The binder covered a varied surface on its target, a nuclear transport factor 2 family protein from Rhodobacterales: an exposed strand edge, a helix bearing several charges, a largely hydrophobic pocket and the loops beside it.

Target sequence: MLAADILQKFVDEMGEAVMRERFDDYRAGVRLPLDILTSVASLTVSTVEDLRGGFDDFTEMLRNRSVTDMIRVVMDAGFESPDCVVGIYETNLLSGDQHVVPPFYSKMWLCRSGDAWQATKIHNTTQDHRWPMLLSRVNPVQWPPKELIQ

Starting binder, 73 residues: MTLKYKVKGYTVEVSEDLNFSSVVILGYLYIKYGEDLMPEEVKEMIKKYEEENGLDYEEFKEEAKEQFLLLFL

Backbone model:
């Protein structure tokens, strides 16, 4: 199986877990501690309680914005080792056929756990000291930012 | 070289000085879990954020929440 297929399947399943508000499915795809990075900072989530808190708040936000679909598109992926997939993906948050925010890009590290894959690290993009979702005040990103491409 | 903050079970490391990206993360966490515990340097950077983006504090809180939550995707 190609690394891109592994990552695409993973982000589709995690997106479904989020959209169906199924924390147990979302939790199963995360290996704690989860590291979330930007170019200038890192955040470590160490407990299931904190992961659930973020999940519940996030699913509420999606509901409040009338998000009906979360579509991820893998841009590139590769094996960093036999048990580690690294890739870049685009996230689209839609209300019907309209984006609620401009598409945004992330880099993710998956580690194998038996027959499953779990996220261990996510590197999210920023622009002009702000997160991609606020890019409605600037031009949309057309391709993954260079900060994500090694 | 790094600044390190711990809020509840979260650890946040900032590789250089505080900036708008990191203050969104730290602002949300402190507002949610202990606003009275927020360090003065974080408060100062939030005020800069508000001034440069034309926001008041309530608008900052909503913006920080939304930005932070997208980290979980």
């Amino acid at each position: 199986m190609l690394a891109a297929d592994i990552l695409q399947k993973f982000v589709d399943e995690m997106g479904e877990a989020v959209m169906r508000e199924r924390f147990d499915d979302y939790r199963a795809g995360v290996r704690l501690p989860l590291d979330i990075l930007t170019s200038v900072a890192s955040l470590t989530v160490s407990t299931v309680e904190d992961l659930r808190g973020g999940f519940d708040d996030f699913t509420e936000m999606l509901r409040n914005r009338s998000v009906t679909d979360m579509i991820r598109v893998v841009m590139d992926a590769g094996f960093e080792s036999p048990d580690c997939v690294v890739g870049i993906y685009e996230t689209n948050l839609l209300s019907g056929d309209q984006h609620v925010v401009p598409p945004f890009y992330s880099k993710m590290w998956l580690c194998r756990s038996g027959d499953a894959w779990q996220a261990t690290k996510i590197h999210n993009t920023t622009q002009d000291h702000r997160w991609p979702m606020l890019l409605s005040r600037v031009n949309p990103v057309q391709w993954p930012p260079k900060e994500l491409i090694q | 070289m790094t600044l390190k903050y711990k809020v509840k079970g979260y650890t946040v490391e900032v590789s250089e000085d505080l900036n708008f990206s990191s203050v969104v993360i730290l602002g949300y966490l402190y507002i949610k879990y202990g606003e009275d515990l927020m360090p003065e340097e974080v408060k100062e950077m939030i005020k800069k954020y508000e001034e440069e983006n034309g926001l008041d504090y309530e608008e900052f809180k909503e913006e920080a929440k939304e930005q932070f939550l997208l980290l979980f995707l």

The binder's second strand paired with target V40 to T44, its first helix lay against target H129 and W131, and its third helix carried the C-terminus toward the pocket around target F58 and F104. Every structure and binding effect here was computed, with nothing measured.

Step 1 was E66->V + L73->Q. In the third helix, E66 had touched target M61 and M133 and formed a salt bridge with R65, while the terminal L73 had rested against target F58, M70 and F104. Honestly, the mutant looked like an improvement in the prediction, and it became the running best. V66 kept target M61, and binder E62 took over the salt bridge. Q73 preserved leucine's packing and added a side-chain hydrogen bond to target R72, plausibly suiting a partly polar pocket, though either substitution could have contributed.

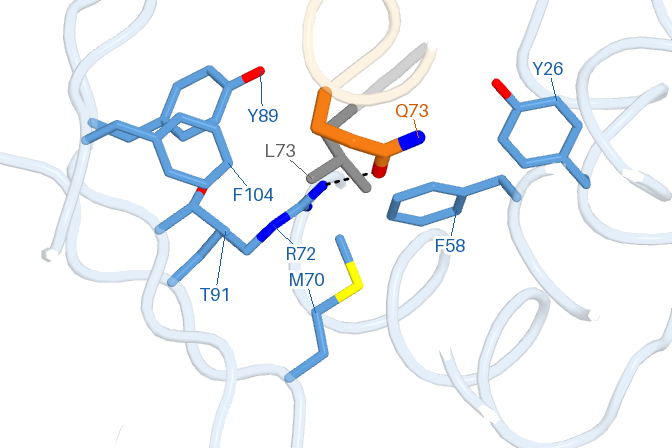
L73->Q near target F58, M70, R72 and F104, with the old side chain gray, the new one orange and target residues blue. The close-ups each come from a single predicted structure, whose polar contacts are dashed; the text counts only contacts that most of the models share.

Step 2 was Y28->N + L71->Q. Y28, in the first helix, had hydrogen-bonded to target D57, and L71, in the third, had leaned on target N124. The variant's predicted affinity decreased. N28 made no lasting contact, and Q71 retained only its backbone bond to target N124. Either loss might have been responsible.

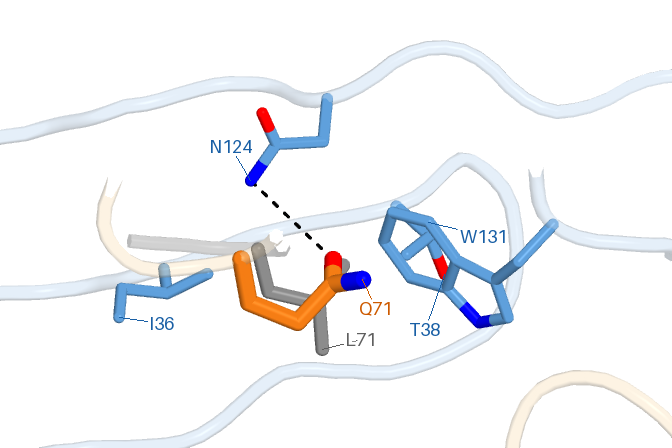
L71->Q among target I36, T38, N124 and W131.

Step 3 was F20->Y + V66->E. F20, in the first helix, had touched target R130, and V66 target M61. The modelled complex was likely looser than with the running best. Y20 kept its neighbour, while E66 reclaimed target R65 at the expense of binder E62. This hinted that valine suited position 66, although the tyrosine confounded the comparison.

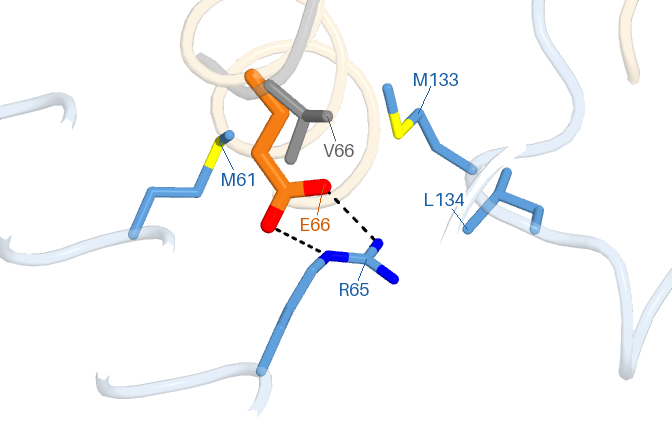
V66->E beside target M61, R65 and M133.

Step 4 was E63->Q + L71->Y, at third-helix positions that had contacted target L134 and N124, respectively. In the model, this looked like a wash. Q63 moved to target W131, and Y71 added target T38 but lost the backbone bond to N124, so gains and losses may have cancelled.

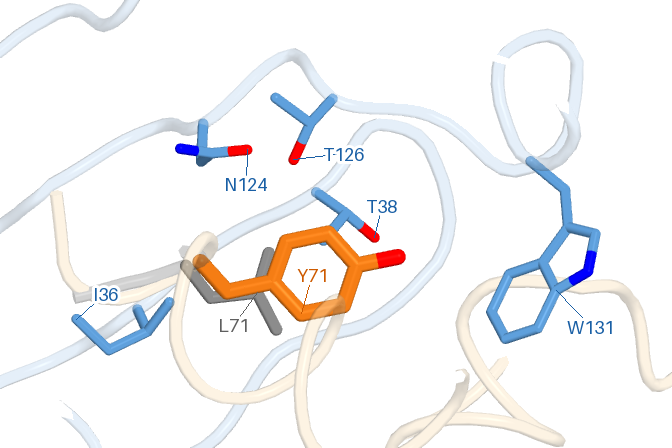
L71->Y near target T38, N124 and T126.

Step 5, L71->I, changed only the leucine lying against target N124. Predicted affinity was maintained, and leucine stayed. The branched isoleucine reached target I36 and T38 as well, perhaps just compensating for the lost backbone bond.

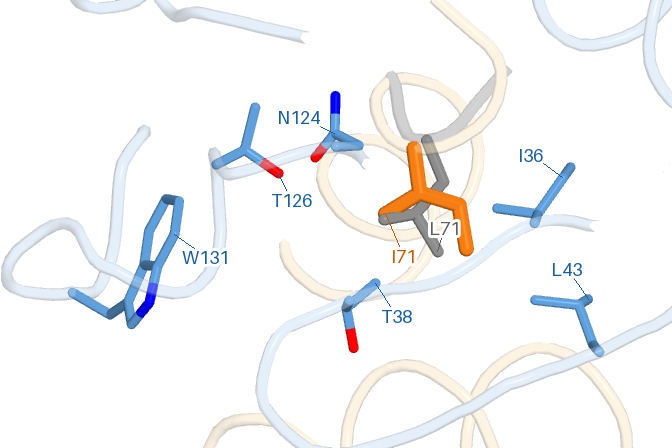
L71->I among target I36, T38 and N124.

Step 6 was Q73->R. The glutamine had nestled among target F58, M70 and F104, hydrogen-bonding to R72 and Y89. The resulting complex was expected to be looser. R73 bonded to target S106 but gave up M70, R72 and Y89. A longer, positive side chain probably fitted poorly in a pocket already holding an arginine.

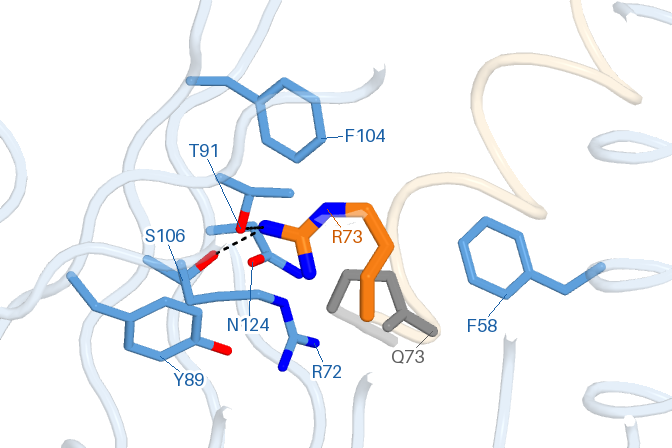
Q73->R with target F58, R72, F104 and S106.

Step 7 was Y10->D + Q73->L. On the pairing strand, Y10 had covered target L43, V45 and D50, while Q73 had occupied the pocket by target R72. The prediction made this mutant look like a step backward. D10 placed a negative charge near target D50, and L73 shifted toward target M14, Y26 and I122. Repulsion and a displaced terminus were both plausible causes.

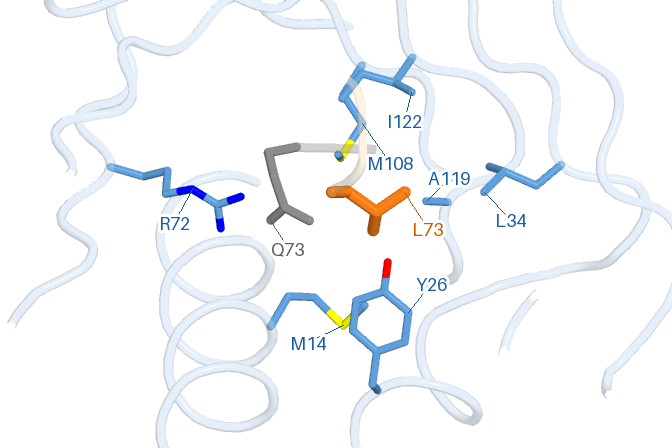
Q73->L with target M14, Y26, R72 and I122.

Step 8 was L69->M + F72->L, late in the third helix. L69 had touched target G54, D57, F58 and M61, and F72 target I36, L43 and V45. Computed affinity held steady, and neither substitution was kept. M69 retained target D57 and F58, while L72 met target I36 and G54, suggesting some tolerance for exchanging hydrophobic side chains.

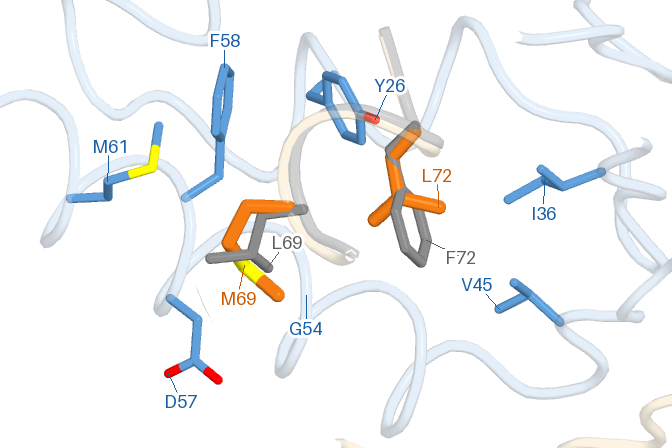
L69->M + F72->L near target I36, G54, D57 and F58.

Step 9, Y10->E, removed the ring spanning target L43, V45 and D50. The modelled complex was likely no different from the running best, which kept its tyrosine. Yet E10 lost that packing and sat near the like-charged target D50, and several hydrogen bonds along the strand edge disappeared. The contacts did not explain this tolerance.

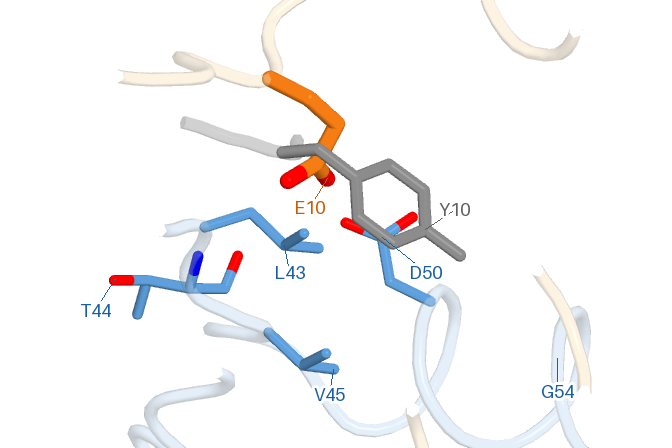
Y10->E beside target L43, V45 and D50.

Step 10, F72->M, replaced the ring lodged against target I36, L43 and V45. Honestly, the modelled mutant looked like an improvement, and it became the running best. M72 itself held only target I36, but binder E63 gained hydrogen bonds to the backbone of target M133 and L134, and binder L70 reached target V101. Flexible methionine may have let the helix settle more comfortably.

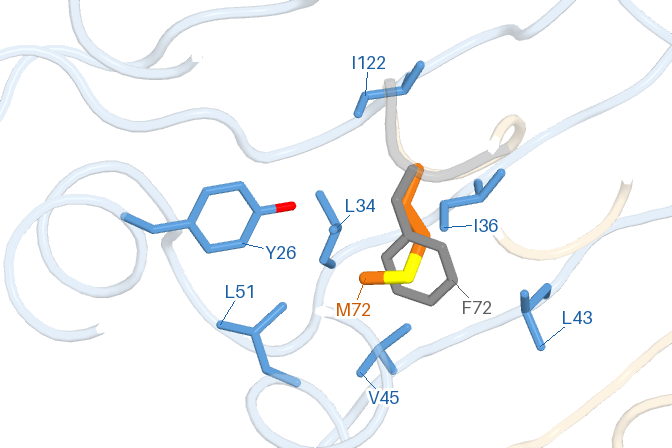
F72->M among target I36, L43 and V45.

Step 11 was K32->M, at a first-helix lysine that had formed a salt bridge with target D57. The variant's predicted affinity fell. M32 found no stable partner, so the charge probably mattered: methionine offered similar length but nothing to pair with a carboxylate.

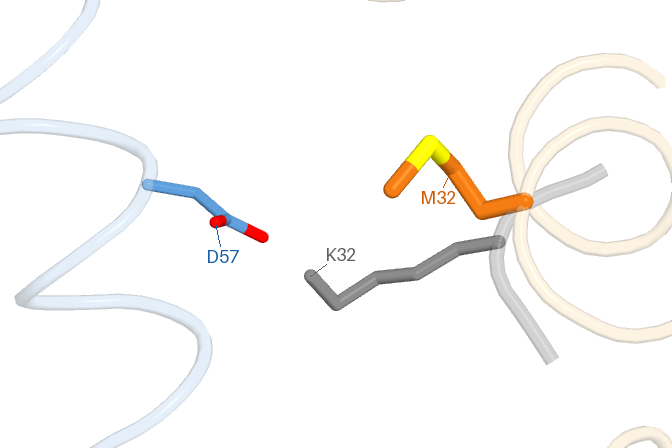
K32->M beside target D57.

Step 12, Q73->N, shortened the side chain that had touched target F58, M70 and F104 and bonded to R72. The complex was predicted to be far looser. N73 kept its backbone bonds but lost target F104 and the side-chain bond to R72, and binder E63 lost its loop hydrogen bonds. The amide apparently needed glutamine's extra reach.

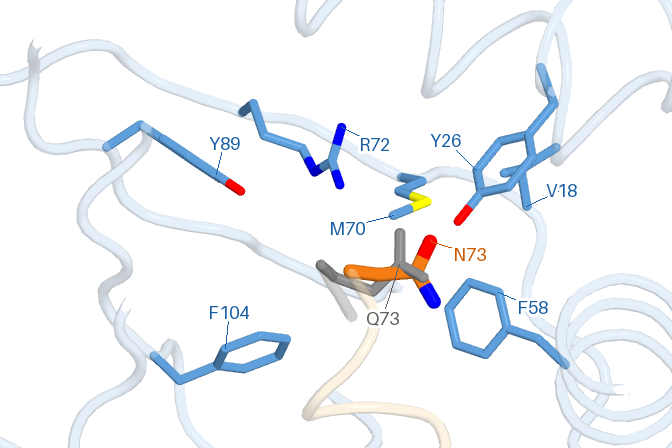
Q73->N among target F58, M70, R72 and F104.

Step 13 was L71->F, where leucine had been touching target N124 and Q127. The computed result looked like a setback. F71 lay against target T38 and T126 instead, and binder E63 again lost its loop bonds. The ring may have shifted the helix, though tyrosine had been tolerated here alongside E63->Q.

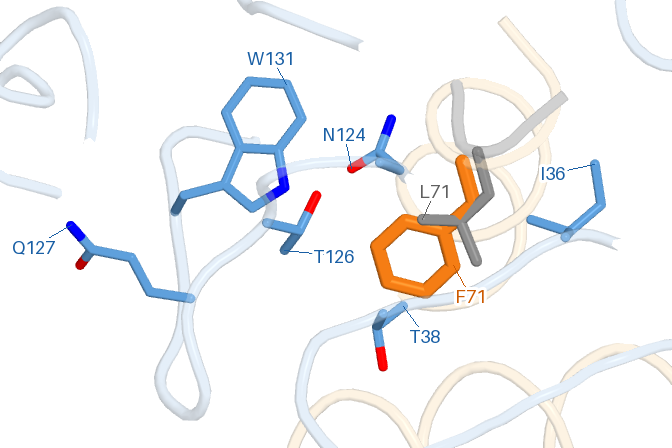
L71->F near target T38, N124, T126 and Q127.

Step 14 applied Y10->E to the design now carrying M72, in which the tyrosine still covered target L43, V45 and D50. Predicted affinity decreased sharply. E10 bonded to target S46 but again approached D50. Lost packing and repulsion were plausible costs, but both had occurred in step 9, so the dependence on background remained unexplained.

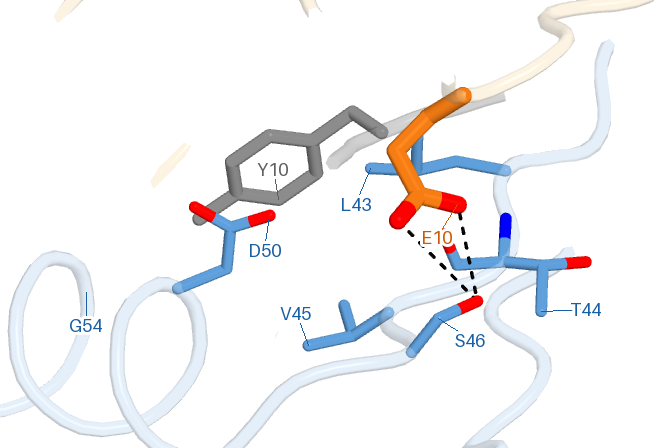
Y10->E with target L43, V45, S46 and D50.

Step 15 was K4->T + F20->D. Neither K4, on the first strand, nor F20 had a persistent target contact in the running best. The modelled complex was likely looser. T4 stayed unengaged, and D20 formed a salt bridge with target R130, while binder E63 lost its bonds to the same loop. The new ion pair perhaps failed to repay those losses.

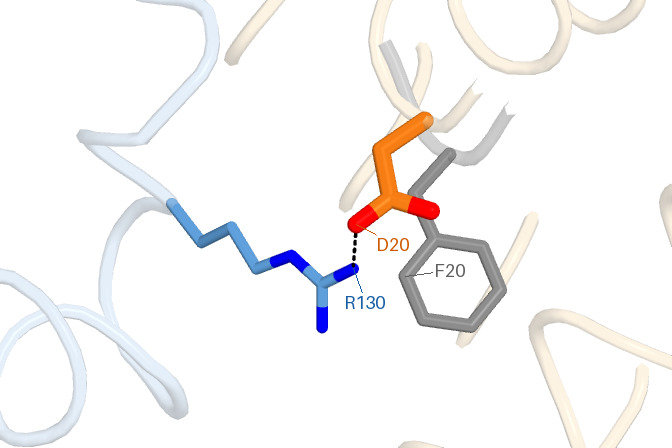
F20->D beside target R130.

Step 16 was F20->D + S21->V. F20 had lacked a steady partner, and its neighbour S21 had touched target Q127 and made a backbone bond to it. This mutant looked like an improvement in the prediction and became the running best. D20 only grazed target H129 and R130, whereas V21 fitted among target T38, V40, T126, H129 and R130. Valine filling the space between two loops was an attractive explanation, but it was never tested alone.

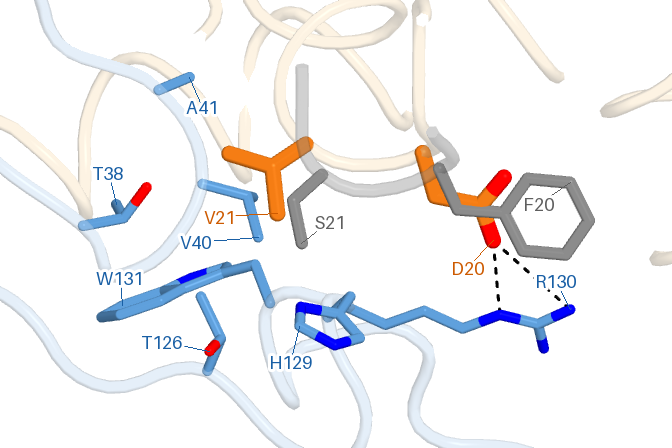
F20->D + S21->V among target T38, V40, T126, H129 and R130.

Step 17, E62->K, reversed the third-helix charge that had paired with target R65. The variant's expected affinity decreased. K62 had no enduring contact, consistent with an attraction being replaced by like charges.

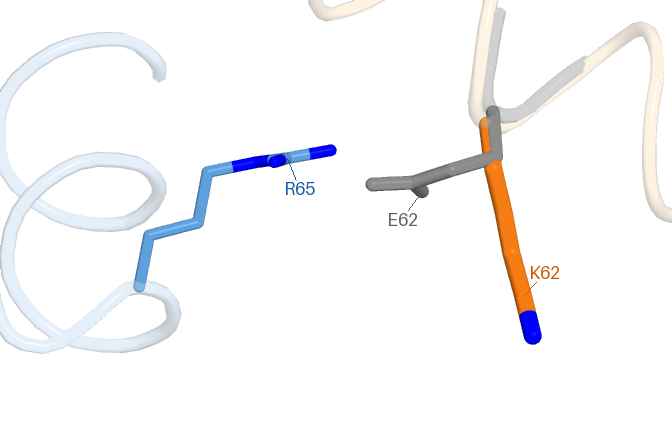
E62->K beside target R65.

The best design overall came from step 16. It carried F20->D + S21->V + E66->V + F72->M + L73->Q and was predicted to bind far better than the start, with a confidently modelled interface.

Final sequence: MTLKYKVKGYTVEVSEDLNDVSVVILGYLYIKYGEDLMPEEVKEMIKKYEEENGLDYEEFKEEAKVQFLLLMQ

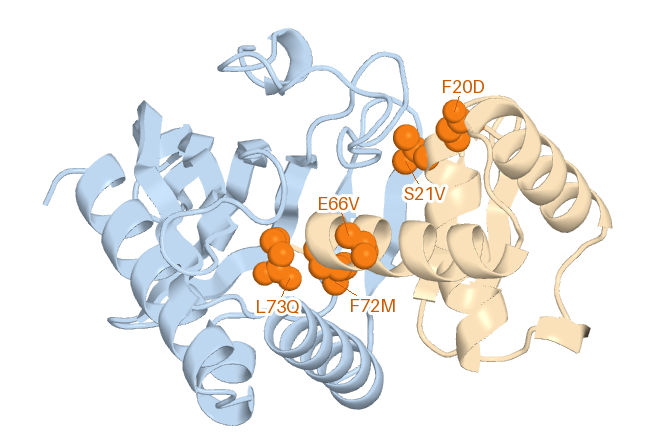
The final complex, with the target pale blue, the binder pale orange and side chains that differ from the start as orange spheres.

Against this target, the predictions favored a binder that paired with the exposed strand and brought a hydrophobic helix end to the pocket. At binder position 73 they preferred glutamine, neutral and long enough to reach target F104, over asparagine or arginine. They favored methionine over phenylalanine at 72, and leucine or isoleucine at 71. Valines at 21 and 66 supplied compact packing, although each arrived with a second substitution.

Around the pocket, the predictions favored complementary charges, with binder K32 facing target D57 and binder E62 facing target R65. Keeping the binder's tyrosines at 10 and 28 was the safer choice. The changes to avoid were breaking either salt bridge, putting phenylalanine at 71 and, with M72 present, placing glutamate at binder position 10 beside target D50.